Designing a minibinder against 2-C-methyl-D-erythritol 2,4-cyclodiphosphate synthase

The target is 2-C-methyl-D-erythritol 2,4-cyclodiphosphate synthase, an enzyme of isoprenoid precursor synthesis, here from Actinomycetota. Its site is a largely nonpolar face of β-strands, bordered by a loop and short stretch of helix. The 70-residue binder lays two helices across it.

Target sequence: MRVGLGVDAHRLEPGVPLVLGLIAFEHPTGLAGHSDGDVVAHAVCDALLAASGGPDIGVLFPSGADEWKGVTGAAMITHVLEWMAGEGAEPVNVHAVIVCESPRIGPHRDAMQEALTRALGAPVSVHATTTDQMGFTGRGEGISCQAVALVEMGG

Starting binder: GDDDDDDDFSYEELIAAIMAEMEELLEELQKEIDKSKNSEEQQDMLEAYAEMAANLFWEQMLKSDDFRSS

Co-folded model of the target and the binder:
């Protein structure tokens, strides 16, 4: 089995919808970008790709490509799994840590884990940590996610 | 006009620094995974190393995103 790390971070902007780990949040700010900004899905995808010897999400989902504009985290996961299957790789397990001052992740953690697990076809667990007021995440300016994945290479 | 750089590249250097610092730790994780045949142990290892990555992200963020605390 192979391990991989994915790390992603996005700025929070007023009036943008917030999606984290395939869960929509009612929140005054959301994560900006060319996708739906789902930093958890992005980190998970990067971890899976790294473990399977693939390119990062920026290569698979170029920001200048109209076909990926507004792509959801779920659609990205589907595309990554298709790429992995073509390489003889399958996900085994993923753990993700979300660094998020607001919103509170705890009440939604089980739903997020269930949604991610269903999308991957493999267990995904999520922990969330608030900051001790450090950096842009502690100021509520952005959210980051770090994911570690196990992938079975077998063909 | 817009800038030529139209993206979230402000975080790319931070992410690259995390990936570089985690490189040796991921090699250690890979060795421990190769020895383990227990899925619960493997799950615990993933959790520990993801937490390490999160902590390193915070440390690197402090070094690079130290907005004027003066």
């Amino acid at each position: 089995m192979r391990v991989g790390l994915g790390v992603d971070a996005h700025r929070l902007e007023p009036g943008v919808p917030l999606v984290l780990g395939l869960i929509a949040f009612e929140h005054p700010t959301g994560l900006a970008g060319h996708s739906d900004g789902d930093v958890v899905a992005h980190a998970v995808c990067d971890a899976l790709l790294a473990a399977s010897g693939g390119p990062d999400i920026g290569v698979l989902f170029p920001s200048g490509a109209d076909e990926w504009k507004g792509v959801t985290g779920a659609a990205m996961i589907t595309h990554v799994l298709e790429w992995m299957a073509g390489e003889g790789a399958e996900p085994v397990n993923v753990h993700a840590v979300i660094v998020c001052e607001s919103p509170r992740i705890g009440p939604h953690r089980d739903a997020m884990q269930e949604a991610l697990t269903r999308a991957l076809g493999a267990p995904v667990s999520v922990h969330a940590t608030t900051t001790d007021q450090m950096g842009f995440t502690g100021r509520g300016e952005g959210i980051s996610c770090q994911a570690v994945a196990l992938v079975e290479m077998g063909g | 006009g817009d800038d030529d750089d139209d993206d979230d590249f402000s975080y790319e250097e931070l992410i690259a620094a995390i990936m570089a610092e985690m490189e040796e730790l991921l090699e250690e994780l890979q060795k421990e995974i190769d020895k383990s045949k227990n899925s619960e142990e493997q799950q615990d290892m993933l959790e520990a190393y993801a937490e390490m990555a999160a902590n390193l992200f915070w440390e690197q963020m402090l070094k690079s995103d130290d907005f004027r605390s003066s």

All structures and binding outcomes here are computed, not measured. Each mutant is made from the working design, the best so far, and compared with it. Residues belong to the binder unless assigned to the target.

1. The first mutant combines Y11I and M61E. Y11, in helix 1, rests against target A9, H10, R11 and F136; M61, in helix 2, meets target G135 and F136. This form is predicted to grip more tightly and becomes the working design. I11 keeps most of the old contacts, while E61 hydrogen-bonds to target T137 and the backbone of target F136 and T137. A carboxylate suits exposed backbone amides and probably helps, though neither edit is tested alone.

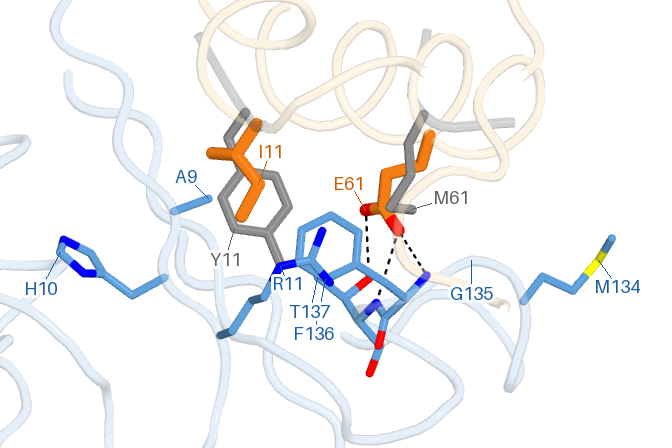
Y11I and M61E near target A9, H10, F136 and T137, with old side chains gray, new ones orange and target residues blue. Dashes in these pictures mark polar contacts in a single prediction; the text follows the consensus of the predictions, so the two can differ.

2. L29F and I33L alter helix 1, where both original residues touch target V3 and I33 also touches target L150. Predicted binding drops. F29 reaches target V148, but L33 trades target V3 for M1, and Q42 loses target L150. The new shapes may fit this edge less well.

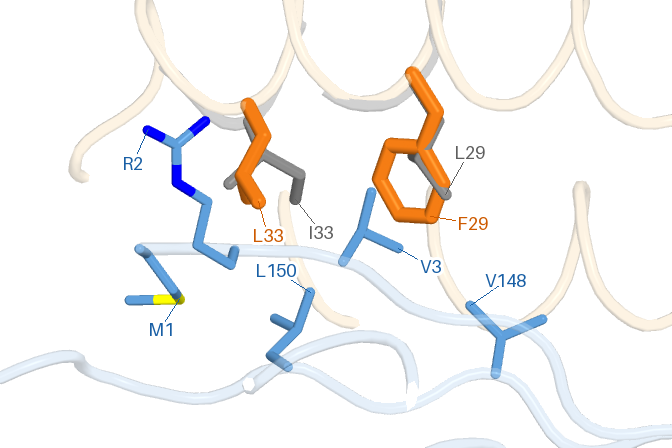
L29F and I33L beside target M1, V3, V148 and L150.

3. Y49F and F67L fall in helix 2. Y49 grazes target V148, and F67 has no lasting contact. The mutant likely ranks below the working design. F49 lies against target L5 and V148, while L67 stays clear, so the contacts do not explain the decline.

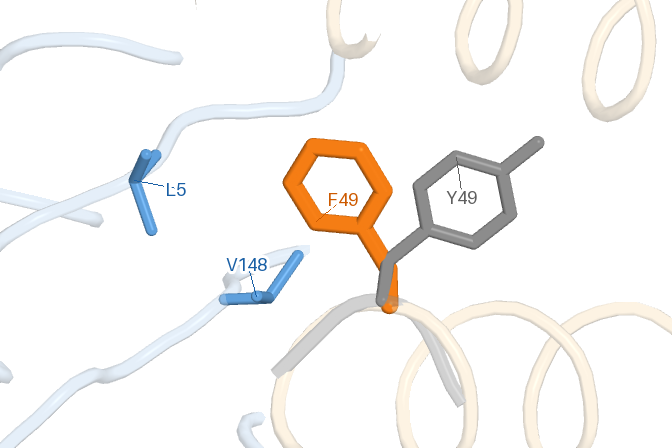
Y49F with target L5 and V148.

4. M19V, L26F, F57K and R68K come together. M19 and L26 cover target L5, F57 sits among target V7, A9, F136 and S144, and R68 lies near the like-charged target R139. The modelled grip is far weaker. V19 nearly loses contact, F26 spreads across the strands, and K68 is disengaged. K57 hydrogen-bonds to target S144 but leaves target V7 and A9. Putting charge in this nonpolar patch is a plausible cost, though four edits share the result.

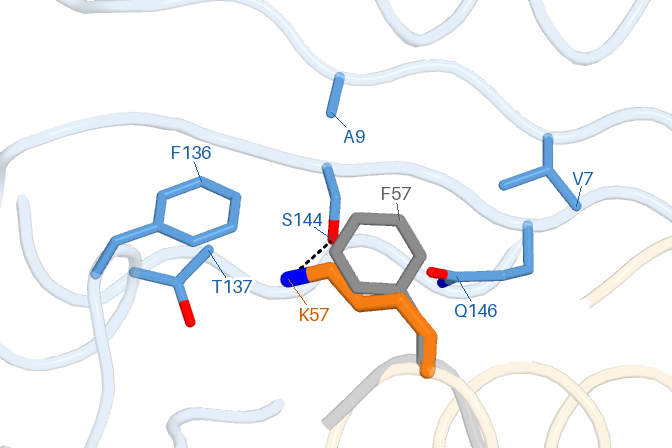
F57K among target V7, A9, F136 and S144.

5. A50L and E51R change the middle of helix 2. A50 lightly brushes target H95, V97, Q146 and V148, and E51 touches target V97. Predicted binding falls sharply. L50 contacts the strands extensively, R51 loses its hold, and I33 and Q42 give up contacts. Leucine may wedge the helix away from the sheet, and the charge reversal may add to the cost.

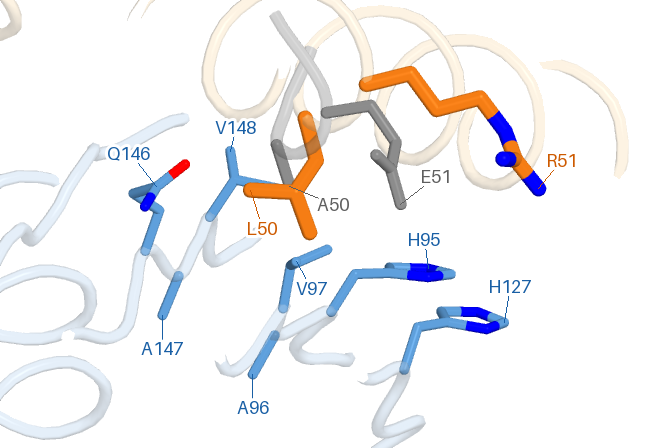
A50L and E51R over target H95, V97, Q146 and V148.

6. Y49I, on its own, replaces the tyrosine that skims target V148. The binder likely ranks below the working design, although I49 meets that valine more fully. Both replacements at 49 add nonpolar contact without benefit, so tyrosine may serve the binder's own structure in a way the interface does not reveal.

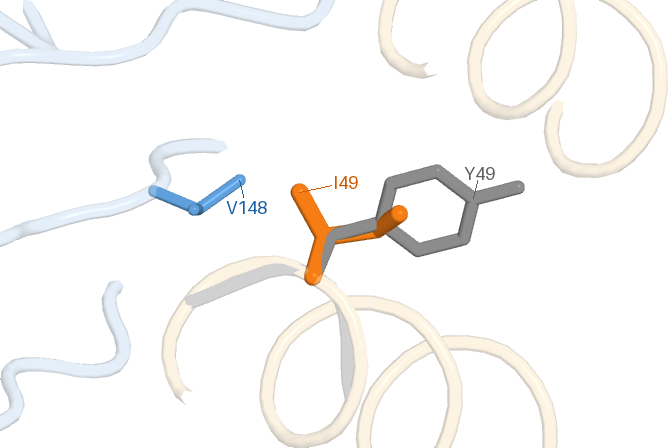
Y49I next to target V148.

7. Q42R and R68E alter opposite ends of helix 2, where Q42 touches target L150 and R68 is close to target R139. This form is predicted to grip about as tightly, and the edits are not kept. R42 adds target M1, while E68 forms no stable contact. Removing the apparent repulsion at 68 brings no evident gain.

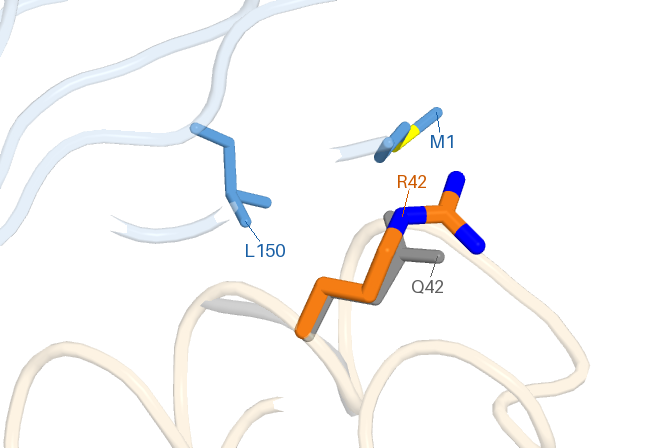
Q42R beside target M1 and L150.

8. I18K and E61Y replace an isoleucine that grazes target V7 and the glutamate bonded to target F136 and T137. Computed binding drops steeply. K18 makes no lasting contact, and Y61 touches only target F136, without hydrogen bonds. Their loss is a likely cause, though lysine may also disturb the nonpolar face of helix 1.

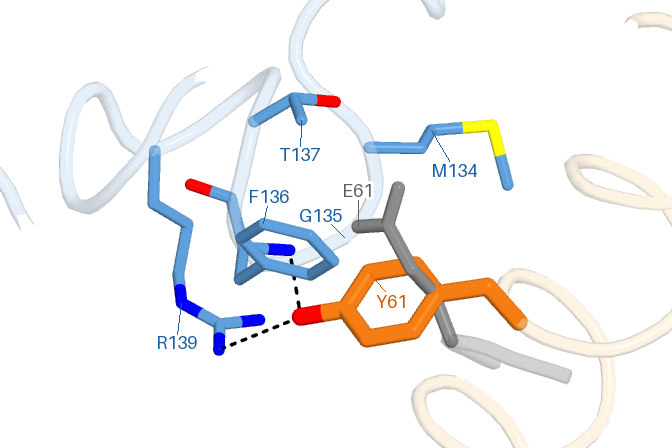
E61Y near target G135, F136 and T137.

9. This mutant carries M19Y, L46V, Q60K and S64Y. M19 touches target L5, and L46 touches target N93, V94, V148 and L150; Q60 and S64 are free of the target. It likely ranks above the working design, and all four edits are carried forward. Y19 extends along target L5, G6 and V7 and hydrogen-bonds to the backbone of the last. V46 retains target V148 and L150, K60 remains free, and Y64 brushes target R139. Tyrosine's combination of a broad ring and a hydroxyl may explain the gain, but it is not isolated.

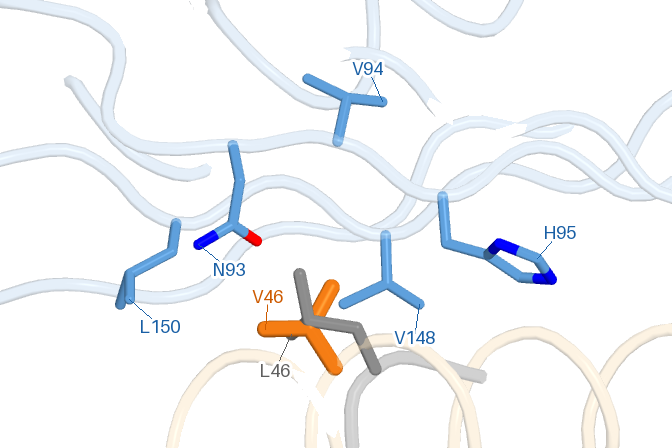
L46V with target N93, V94, V148 and L150.

10. W58M replaces a helix 2 tryptophan that leans on target T131 and hydrogen-bonds to its backbone. The methionine form is predicted to grip more tightly and becomes the working design. M58 gives up the bond but touches target V99 and T129 as well as T131. This single edit suggests that a flexible nonpolar chain fits here better than a rigid ring.

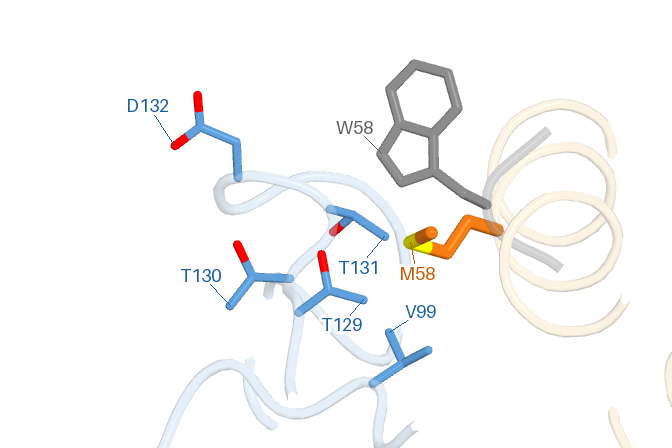
W58M among target V99, T129 and T131.

11. L14I and E51F are paired. L14 touches target F136, and E51 now lies against target V97 and H127, hydrogen-bonding to target H95 and H127. Predicted binding declines. I14 loosens its contact, while F51 stays against the sheet but cannot make those bonds. The target histidines probably favor an acidic partner.

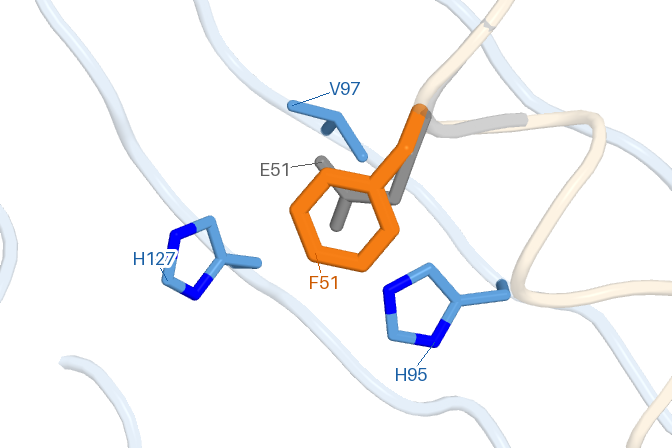
E51F beside target H95, V97 and H127.

12. I11M and L26Y alter helix 1, where I11 meets target A9 and F136, and L26 covers target L5. The mutant likely ranks below the working design. M11 keeps the same partners. Y26 leaves target L5 and hydrogen-bonds to target R2 and the backbone of target V3, which Q30 no longer rests against. The new bonds may not repay the disturbed packing.

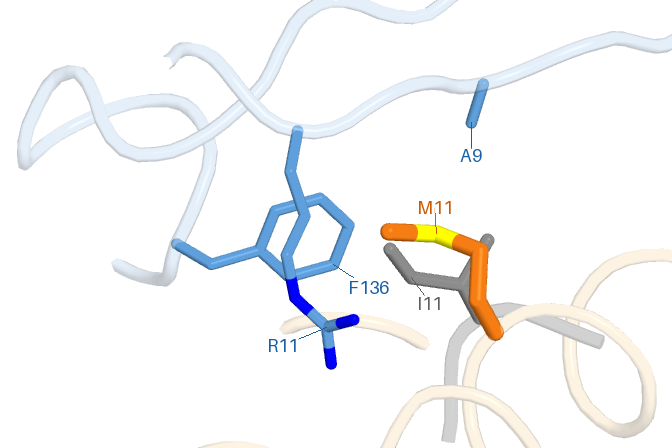
I11M near target A9, R11 and F136.

13. L14S, D34S, V46P and F57D span both helices. L14 touches target F136, D34 grazes target M1, V46 meets target V148, and F57 contacts target A9, F136, S144 and Q146. The predicted grip is far weaker, and the binder cannot be placed reliably, so new contacts are unknown. Proline tends to break helices, while serine at 14 and aspartate at 57 remove nonpolar surface; any could contribute.

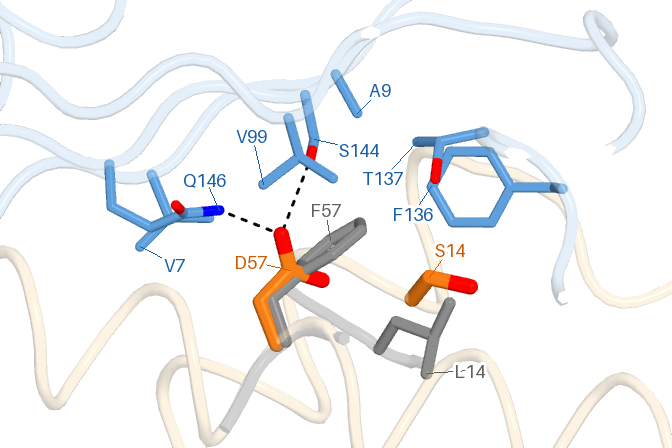
L14S and F57D with target A9, F136, S144 and Q146.

14. D3E, D6E and D7G change the acidic N-terminal segment, and L14I is tried again. D3 brushes target H10, D6 is free, D7 touches target R11, and L14 meets target F136. Predicted binding stays about level, and nothing is kept. E3, E6 and G7 make no stable contacts, and I14 only grazes its partner. The segment seems to contribute little, and tolerance of L14I points toward E51F as the liability in mutant 11.

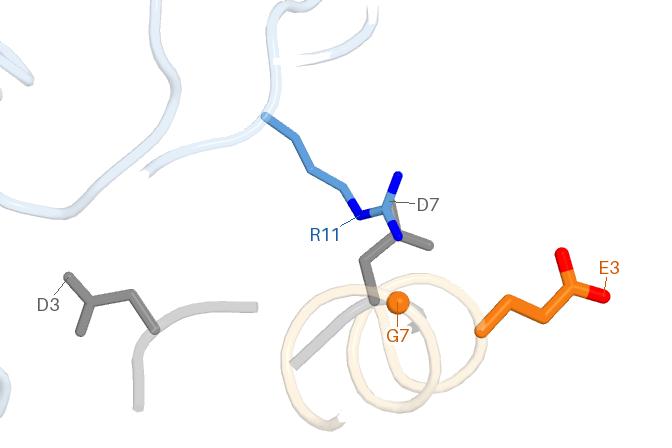
D3E and D7G near target R11, with the old binder laid onto the new pose.

15. E24K reverses a charge in helix 1 that has no lasting target contact. The mutant likely ranks alongside the working design, which is retained. K24 also stays clear of the target, presumably facing solvent, where either charge is acceptable.

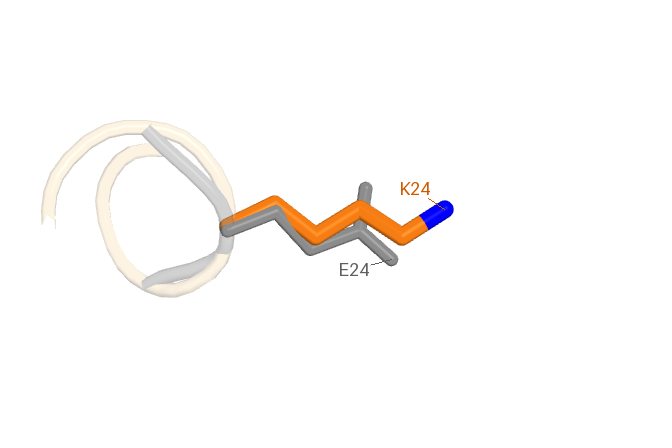
E24K, with no target residue close enough to draw.

16. E47A, A50G, E51R and E61D lie along helix 2. E47 touches target H95, A50 meets target H95 and V148, E51 bonds to target H95 and H127, and E61 bonds to target F136 and T137. This form is predicted to grip less tightly. A47 keeps its contact, and D61 keeps the hydrogen bonds but no longer reaches target T131. G50 and R51 only skim the sheet. Lost histidine bonds and a helix loosened by glycine are plausible causes.

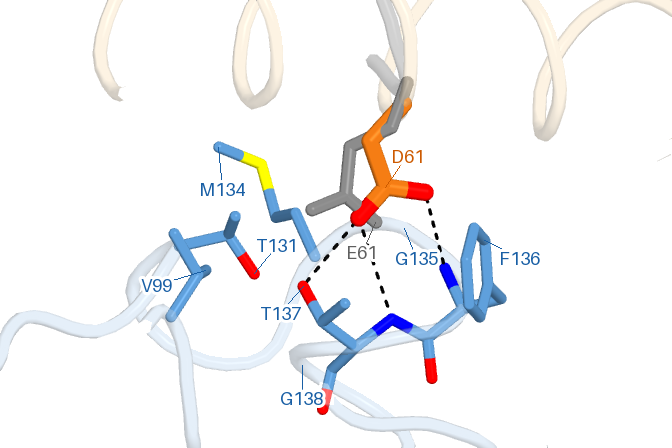
E61D near target T131, G135, F136 and T137.

The best design is mutant 10, carrying Y11I, M19Y, L46V, W58M, Q60K, M61E and S64Y. It is predicted to bind far better than the starting design, with a confidently modelled interface.

Final binder: GDDDDDDDFSIEELIAAIYAEMEELLEELQKEIDKSKNSEEQQDMVEAYAEMAANLFMEKELKYDDFRSS

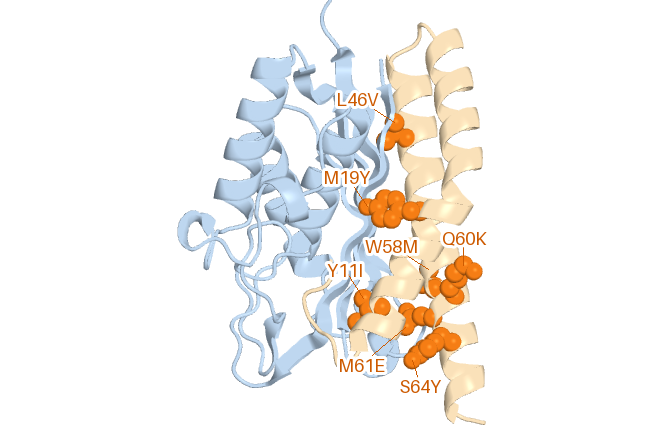
The final complex, with the target pale blue, the binder pale orange and side chains that differ from the start as orange spheres.

The predictions favor nonpolar coverage of the target's strands: L26 and L29 over target L5 and V3, I33 and V46 over target L150 and V148, and I11 and F57 around target A9 and F136. Position 50 appears to need a small side chain such as alanine. Position 58 prefers methionine to tryptophan, the only gain traced to a single edit.

The favored design also places polar groups against specific partners. Y19 and Q30 bond to the target's strand backbone, E51 to target H95 and H127, and E61 to target F136 and T137, while D65 forms a salt bridge with target R139. Positions 24 and 68 and the N-terminal segment appear tolerant.

The predictions argue against replacing Y49 with isoleucine and, less directly because the edits were combined, against charge at 57, aromatic rings at 26, leucine or glycine at 50, loss of the acid at 51 or 61, and proline within helix 2. Added contacts alone do not ensure better predicted binding.